# Designing a minibinder around His101 of an anti-sigma factor antagonist

His101 is the only histidine in this binding site. It sits in a loop beside the greasy pair Leu99 and Leu100, with the acidic Glu104 close by. Across the surface, Arg68, Lys74 and Lys75 add positive charge around Leu71. A binder must cover oily and charged ground at once.

The target is an anti-sigma factor antagonist from an Armatimonadota bacterium. Structures and binding outcomes here all come from computer prediction; none was measured in a laboratory.

Target sequence: MAEAWRVSRLQIEVKYQDNIPIIAASGECDLITSRKLKETIDNLIATGHCKIIFDFTNMTYIDSSGFRTLLDAKKKTSLKGGDIVLVSPSSPVERVYKLLHLDELIVRTDEVESAVQKLETLSCS

Starting binder: SSSLEEDERELRRLIREFFRGEPGPSWPEEYREARERIIERRSGRSPSAARLRLWRIFLDVLN

The predicted pose of the binder on its target:
């Protein structure tokens, strides 16, 4: 059972801090694996969350499908008065993030605690 | 001088080029300059208007 799940190149764990969900993702996010990320996001939003932290500290690869998933999440949460924050202190994700200047579109922090602080003041509608 | 439509078209081209794996050695500077032109055209209104337009352009290209 658990060994059969080793085919997936993306592992996702959902944690909570101050009632804000943290999606901790490790491995590779591409066209195939981003579906798992999208399902996780959609479930959180459907259960009433509008503030989501993406902890990509252990993400080793991300392509356009992964970034589209993040941008869609930002759109969906923003419509409810929330936002997303990306936590990526040092990784290949940060290289692409900086190259694309995504700091103007998606808030990034080095640590989860800082991400929580940035989201605490927002009120979901 | 270029039009807003020309500036946005150039930015879209650069985003597509990056995700196709085709960026040449000058791509980072071209991308930075293309973004700056969009920001300059919209920053006189508000910084948030520039961010919203960049958001729309990125989403359109990635769809």
């Amino acid at each position: 059972m658990a060994e059969a799940w080793r085919v997936s190149r993306l592992q996702i764990e959902v944690k909570y801090q101050d009632n804000i969900p943290i999606i901790a993702a490790s491995g590779e996010c591409d066209l195939i694996t981003s579906r798992k990320l999208k399902e996780t996001i959609d479930n959180l939003i459907a259960t009433g969350h509008c503030k989501i932290i993406f902890d990509f500290t252990n993400m080793t690869y991300i392509d356009s499908s992964g970034f589209r998933t993040l941008l869609d999440a930002k759109k969906k949460t923003s419509l409810k008065g929330g936002d997303i924050v990306l936590v990526s202190p040092s990784s290949p994700v940060e290289r692409v993030y900086k190259l694309l200047h995504l700091d103007e579109l998606i808030v990034r922090t080095d640590e989860v605690e800082s991400a929580v602080q940035k989201l605490e003041t927002l009120s979901c509608s | 001088s270029s039009s807003l439509e020309e500036d946005e078209r150039e930015l879209r081209r650069l985003i597509r080029e990056f995700f196709r794996g085709e960026p040449g050695p000058s791509w980072p500077e071209e991308y930075r300059e293309a973004r700056e032109r969009i920001i300059e055209r919209r920053s006189g209104r508000s910084p948030s208007a520039a961010r919203l337009r960049l958001w729309r352009i990125f989403l359109d290209v990635l769809n």

The binder has three helices. From helix 1, Phe18 and Phe19 pack around the target's Leu100. From helix 2, Trp27 and Pro28 touch Leu99, Tyr31 hydrogen-bonds to the backbone of Leu100, and Arg35 meets His101 and Glu104. From helix 3, Phe58 fills a pocket lined by Leu71, Leu100, Leu102 and Leu105, while Trp55 lies over the two lysines. This design is the first lead.

## Y31L + I39V

The Y31L + I39V variant, with both changes on helix 2, should bind the target less tightly than the current lead. Tyr31 had packed on the target's Leu100 and His101 and hydrogen-bonded to Leu100's backbone; Ile39 only grazed Glu104. The model gives no reliable placement for the variant. Leucine cannot make the tyrosine's side-chain hydrogen bond, a likely part of the loss. The lead stays.

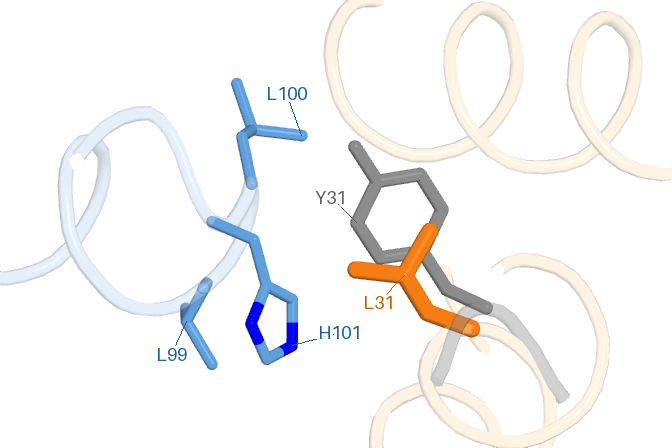
Close-up of Y31L near the target's Leu99, Leu100 and His101, with the old side chain gray, the new one orange and target residues blue. Dashes in these pictures mark polar contacts in a single prediction; the text counts only contacts that most of the models share.

## W27N

Introducing W27N at the start of helix 2 is predicted to decrease the binder's affinity for the target. Trp27 had packed on the target's Leu99, and no trustworthy pose shows what Asn27 does instead. A small polar side chain probably suits this oily patch less well than a broad aromatic one. The lead is unchanged.

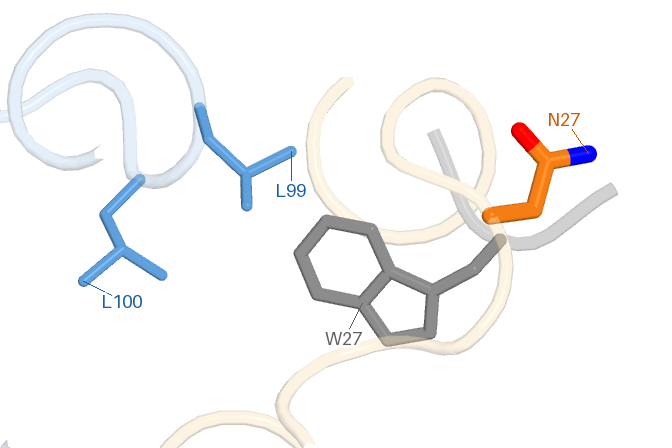
Close-up of W27N near the target's Leu99 and Leu100.

## W55E + L59M

The predicted effect of W55E + L59M, both on helix 3, is neutral for binding. Trp55 gives up its packing on the target's Lys74 and Lys75, and Glu55 rests on Leu105 instead. Leu59 had only brushed Asp72 and Lys75, whereas Met59 packs on Leu71. These exchanges may roughly cancel. The lead is kept.

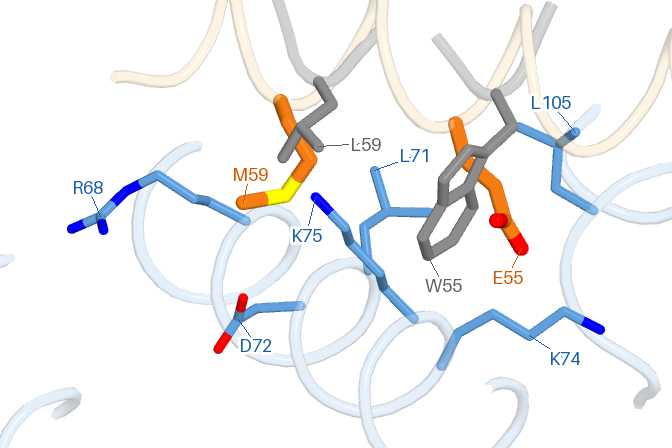
Close-up of W55E and L59M near the target's Arg68, Leu71, Asp72, Lys74, Lys75 and Leu105.

## I39F + N63Q

Bearing I39F on helix 2 and N63Q at the tail, the binder is predicted to bind the target more strongly. Phe39 packs on the target's Glu104, which Ile39 merely grazed. Residue 63 lightly touches Arg68 before and after. The larger side chain at 39 plausibly helps, though the pair was not separated. Both substitutions carry forward into a new lead.

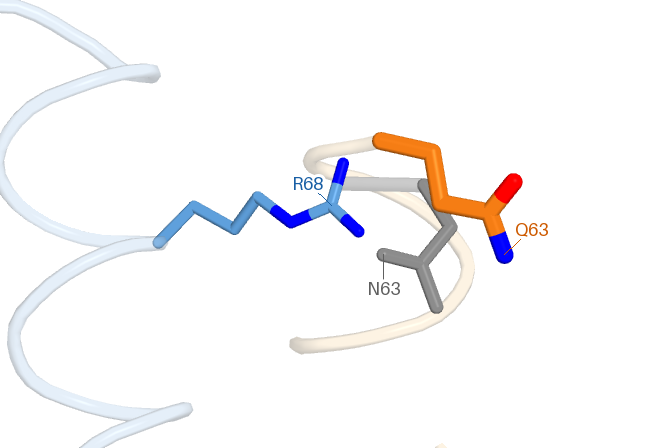
Close-up of N63Q near the target's Arg68.

## L59Y

Binding to the target under L59Y, on helix 3, is predicted to be improved. Leu59 had packed on the target's Leu71, Asp72 and Lys75. Tyr59 packs on Arg68 and Asp72, and its backbone now hydrogen-bonds to Arg68. Trp55 loses its contact with Lys74. The aromatic ring resting by Arg68 may outweigh that loss. Tyr59 joins the lead.

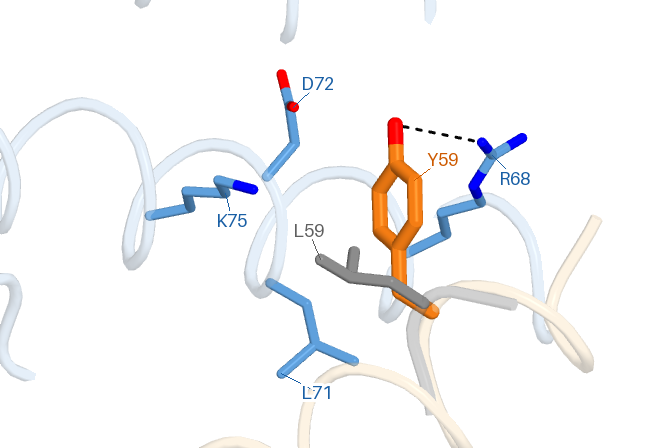
Close-up of L59Y near the target's Arg68, Leu71, Asp72 and Lys75.

## F19L + Y31K + Y59L + L62Y

The F19L + Y31K + Y59L + L62Y variant should bind the target far less tightly than the current lead. It alters all three helices at residues that were in contact: Phe19 with Asp63, Ser64, Val96 and Leu100; Tyr31 with Leu100 and His101; Tyr59 with Arg68 and Asp72; Leu62 with Ser64, Phe67 and Arg68. No dependable pose replaces them. Lysine at 31 puts a charge beside oily Leu100, one plausible cost among four changes. The lead remains.

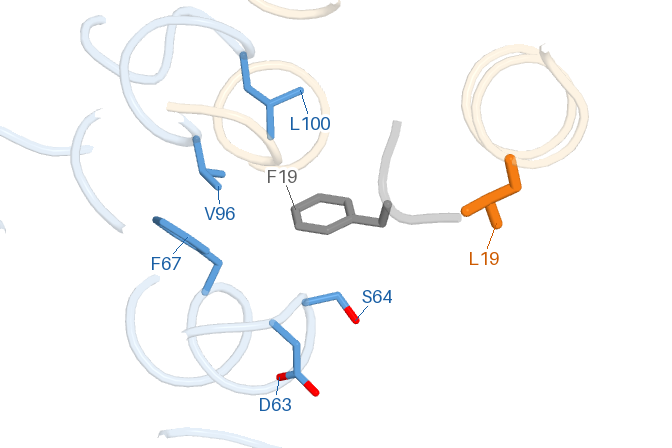
Close-up of F19L, laid onto the earlier design's pose, near the target's Asp63, Ser64, Phe67, Val96 and Leu100.

## Y31F + Y59L

Introducing Y31F + Y59L is predicted to decrease the binder's affinity for the target sharply. Phe31 keeps an aromatic ring but lacks the hydroxyl behind Tyr31's hydrogen bond to Leu100's backbone. Leu59 alone would simply restore the previous lead, which was less far behind, so the size of the drop suggests that Phe31 contributes. The model offers no firm pose to confirm it. The lead holds.

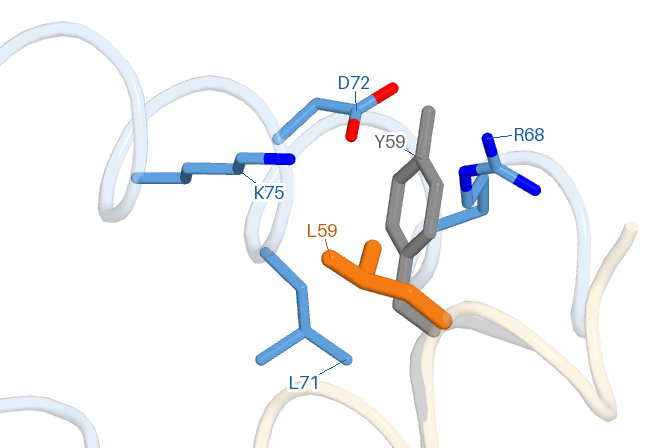
Close-up of Y59L near the target's Arg68, Leu71, Asp72 and Lys75.

## R51Y + Y59R

The predicted effect of R51Y + Y59R, both on helix 3, is strongly unfavorable for binding. Tyr51 actually gains contacts, packing on the target's Glu104 and Leu105 and hydrogen-bonding to Glu104's backbone. Arg59, however, barely reaches Arg68, where Tyr59 had packed. Like charges repel, so arginine is probably a poor neighbor for Arg68. The lead is untouched.

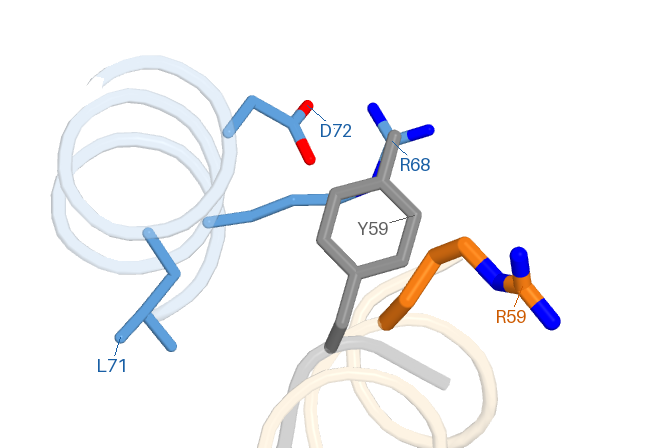
Close-up of Y59R near the target's Arg68, Leu71 and Asp72.

## R35F + P47R + W55L + Y59L

Bearing R35F, P47R, W55L and Y59L, the binder is predicted to bind the target much more strongly. Phe35 packs on the target's His101 and Glu104, where Arg35 touched only His101. Arg47 forms a salt bridge with Glu104, and Arg51 gains a hydrogen bond to that residue's backbone. Leu55 spreads over Leu71, Lys74, Lys75 and Leu105. Leu59 keeps the backbone hydrogen bond to Arg68 and packs on Arg68, Leu71, Asp72 and Lys75. Leu62 loses Ser64. Broader nonpolar contact and the added charge pairing may both help, but no single change can be credited. All four enter the new lead.

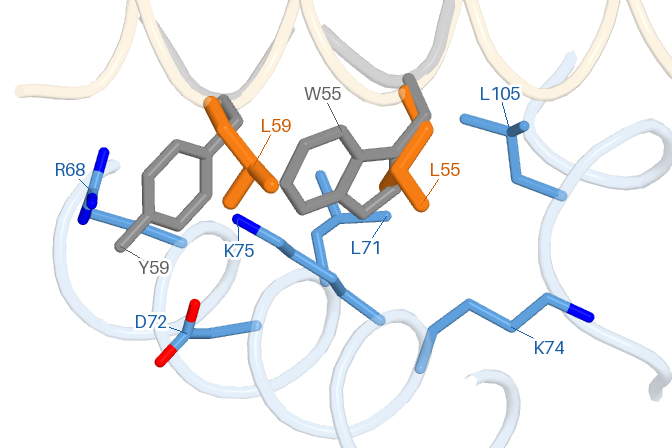
Close-up of Y59L and W55L near the target's Arg68, Leu71, Asp72, Lys74, Lys75 and Leu105.

## F18L + R51A + L54K + F58Y

Binding to the target under F18L + R51A + L54K + F58Y is predicted to be severely impaired. Phe18 had packed on the target's Val96, Leu99 and Leu100, Leu54 on Leu105, and Phe58 in its leucine-lined pocket. Arg51 had paired with Glu104, and alanine has no charge to do so. That loss is a likely contributor, but the four changes are entangled and the pose is unreliable. The lead stays.

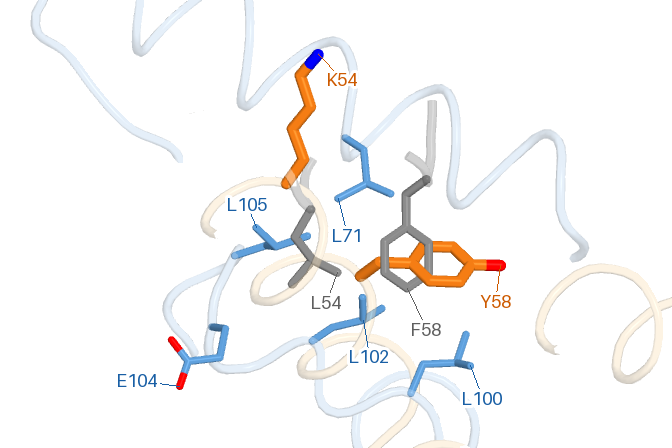
Close-up of F58Y and L54K, laid onto the earlier design's pose, near the target's Leu71, Leu100, Leu102, Glu104 and Leu105.

## F39Y + R51K + L54F + L59Y

The F39Y + R51K + L54F + L59Y variant should bind the target far less tightly than the current lead. Even fairly conservative swaps are involved: Lys51 keeps Arg51's positive charge near Glu104, and Tyr39 keeps Phe39's ring. With no settled pose, the contacts cannot say which change does the harm. Tyr59, part of an earlier lead, does not rescue this combination. The lead is retained.

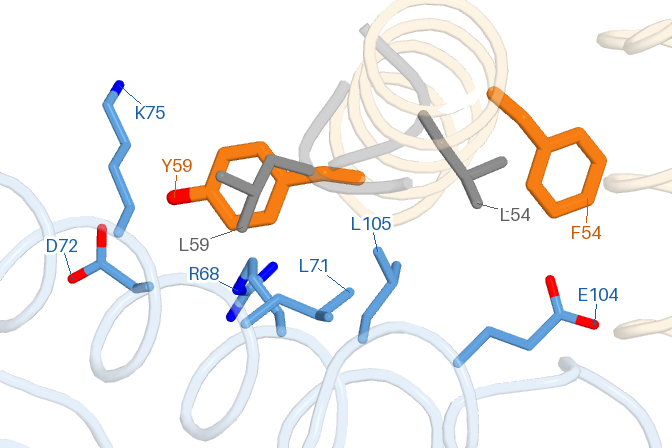
Close-up of L59Y and L54F near the target's Arg68, Leu71, Asp72, Lys75, Glu104 and Leu105.

## E5A

Introducing E5A near the start of helix 1 is predicted to leave the binder's affinity for the target unchanged. Neither Glu5 nor Ala5 makes a steady contact with the target, which fits a position away from the interface. The lead does not change.

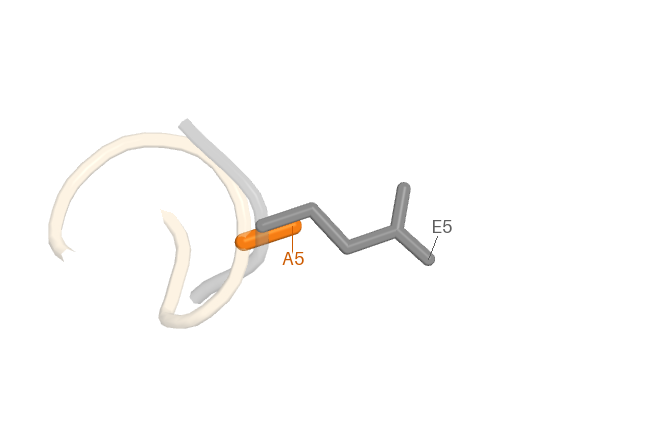
Close-up of E5A, with no target residue close enough to be drawn.

## S26G + P28A + I38V + S46G

The predicted effect of S26G + P28A + I38V + S46G is favorable for binding. Only Ala28 comes near the target, lightly touching Leu99. Elsewhere, Tyr31 gains packing on Leu99 and Arg51 on Glu104, while Arg47 loses its salt bridge and Leu54 and Leu55 let go of Leu105. These mixed shifts do not clearly explain the gain. All four substitutions carry forward into the lead.

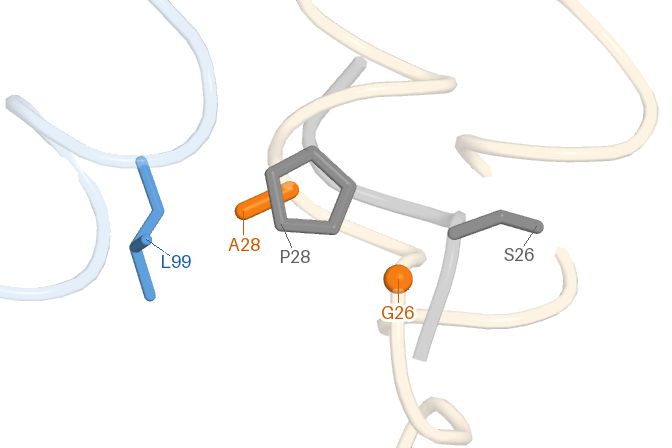
Close-up of P28A and S26G near the target's Leu99.

## F39R + L55Y + F58L + L62Q

Bearing F39R, L55Y, F58L and L62Q, the binder is predicted to bind the target far less strongly. Arg39 does form a salt bridge with Glu104. But Leu58 only skims Leu102 and Leu105, where Phe58 had also packed on Leu71 and Leu100. Phe18 and Phe19 shift toward Ser64 and Arg68, giving up Leu99 and Leu100 respectively. The smaller side chain at 58 probably fills the pocket less well, though the other changes may matter too. The lead stands.

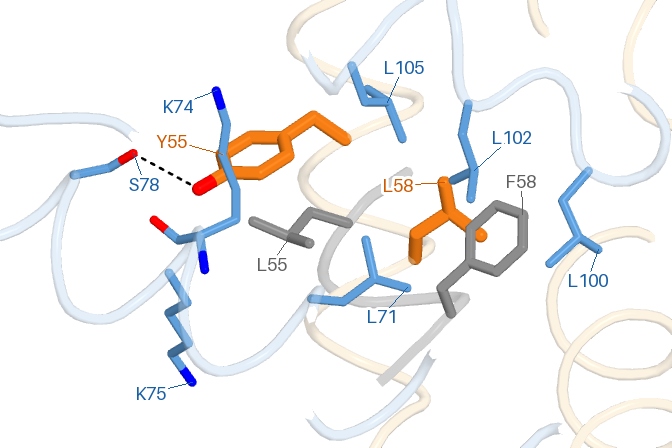
Close-up of L55Y and F58L near the target's Leu71, Lys74, Lys75, Ser78, Leu100, Leu102 and Leu105.

## F58Y + Q63S

Binding to the target under F58Y + Q63S is predicted to be severely impaired. Tyr58 still packs on the target's Leu71, Leu102 and Leu105 and even hydrogen-bonds to Leu100's backbone. Residue 63 only brushes Arg68 either way. A polar hydroxyl in a leucine-rich pocket may cost more than its hydrogen bond returns. The lead is unchanged.

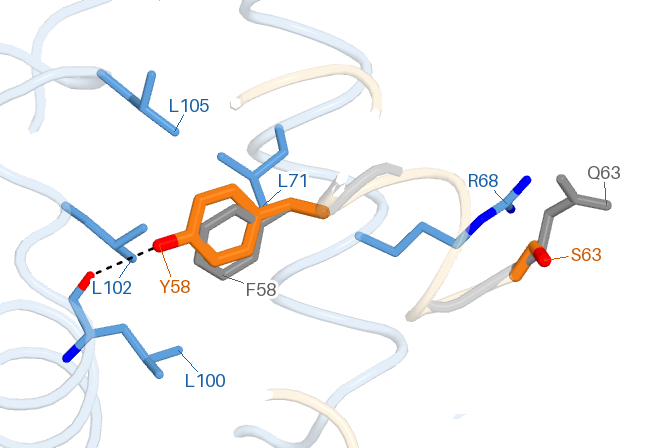
Close-up of F58Y and Q63S near the target's Arg68, Leu71, Leu100, Leu102 and Leu105.

## F19T

The F19T variant, changed only on helix 1, should bind the target less tightly than the current lead. Phe19 packs on Asp63, Ser64, Phe67, Val96 and Leu100; Thr19 keeps only Ser64. Trp27 also loses Leu100, and Leu62 loses Phe67. Threonine is probably too small to cover this patch. Phe19 stays in the lead.

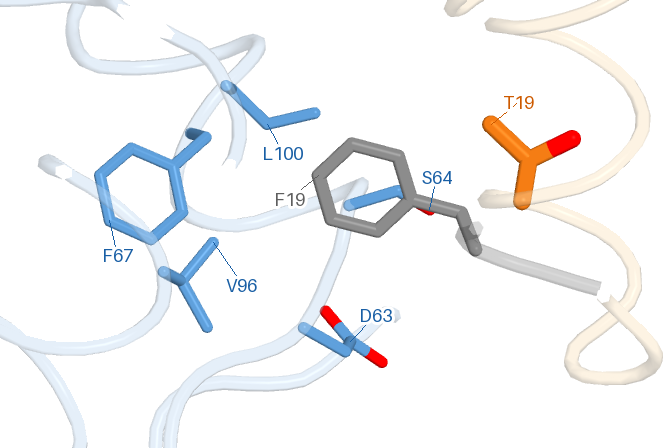
Close-up of F19T near the target's Asp63, Ser64, Phe67, Val96 and Leu100.

## L55P

Introducing L55P into helix 3 is predicted to decrease the binder's affinity for the target sharply. Leu55 had packed on Leu71, Lys74 and Lys75; Pro55 touches Leu105 instead, and the whole binder shifts. Phe18 loses Leu99, Phe19 loses Leu100, and Tyr31 loses His101. Proline disrupts helices, which probably explains the wide disturbance. The lead keeps Leu55.

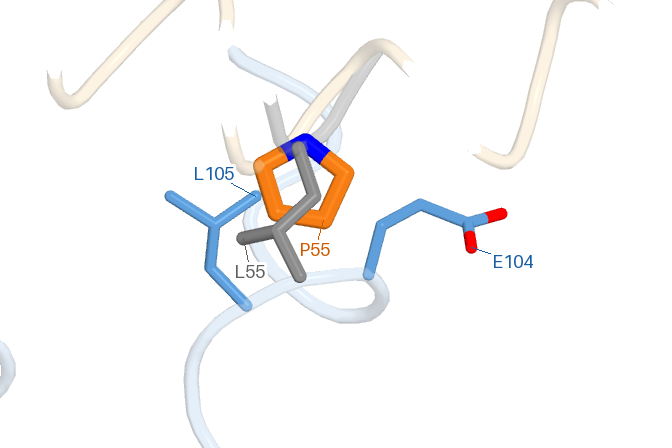
Close-up of L55P near the target's Glu104 and Leu105, with the old binder laid onto the new pose.

## A28V + R56L + F58N + L59Y

The predicted effect of A28V + R56L + F58N + L59Y is strongly unfavorable for binding. Phe58 had filled the pocket formed by Leu71, Leu100, Leu102 and Leu105, and polar asparagine is a likely poor replacement. Arg56 had sat near like-charged Lys75, yet removing its charge brings no visible rescue. The pose is too uncertain to divide the blame. The lead remains.

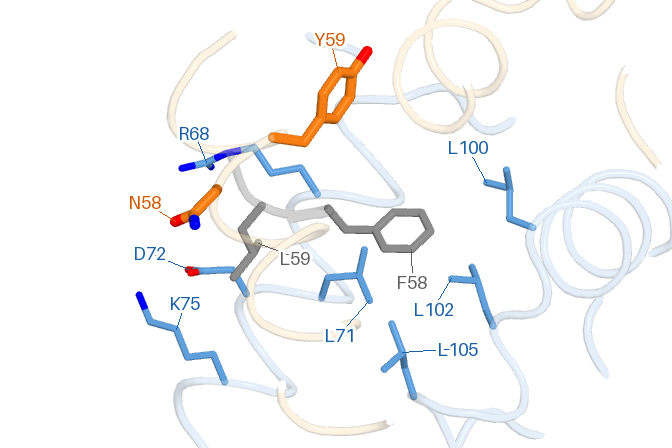
Close-up of L59Y and F58N, laid onto the earlier design's pose, near the target's Arg68, Leu71, Asp72, Lys75, Leu100, Leu102 and Leu105.

## The final design

The overall best is the lead formed with S26G + P28A + I38V + S46G. It is predicted to bind far more strongly than the starting binder, through a confidently modelled interface.

Final binder: SSSLEEDERELRRLIREFFRGEPGPGWAEEYREAFERVFERRSGRGRSAARLRLLRIFLDVLQ

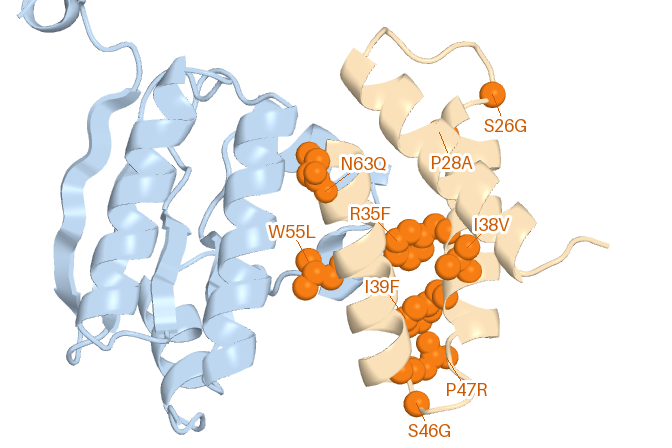
The whole final complex, with the target pale blue, the binder pale orange and side chains that differ from the start shown as orange spheres.

## What this target wants from a binder

The predictions favor a large aromatic core. Phe19 is the best-supported case, since threonine alone weakens predicted binding. Trp27 likewise outperforms asparagine over Leu99 and Leu100. At 58, phenylalanine suits the leucine pocket; tyrosine, leucine and asparagine all appear in much weaker variants, though always with other changes. Tyr31 seems to need both its ring and its hydroxyl, again a lesson from combined edits.

Around Glu104, the favored design pairs Arg51's positive charge with the rings of Phe35 and Phe39. Over Leu71 and the lysines, Leu55 works well within a helix, and proline there is clearly disfavored. Position 59 depends on its surroundings: tyrosine helps while Trp55 is present, but leucine belongs to the stronger design with Leu55. Arginine at 59, facing Arg68, looks unwise.

Avoid shrinking the aromatic core, placing polar groups in the leucine pocket, or breaking helix 3. Positions away from the target, such as 5, can tolerate change, and the gain from S26G + P28A + I38V + S46G suggests that edits with little direct contact can still matter.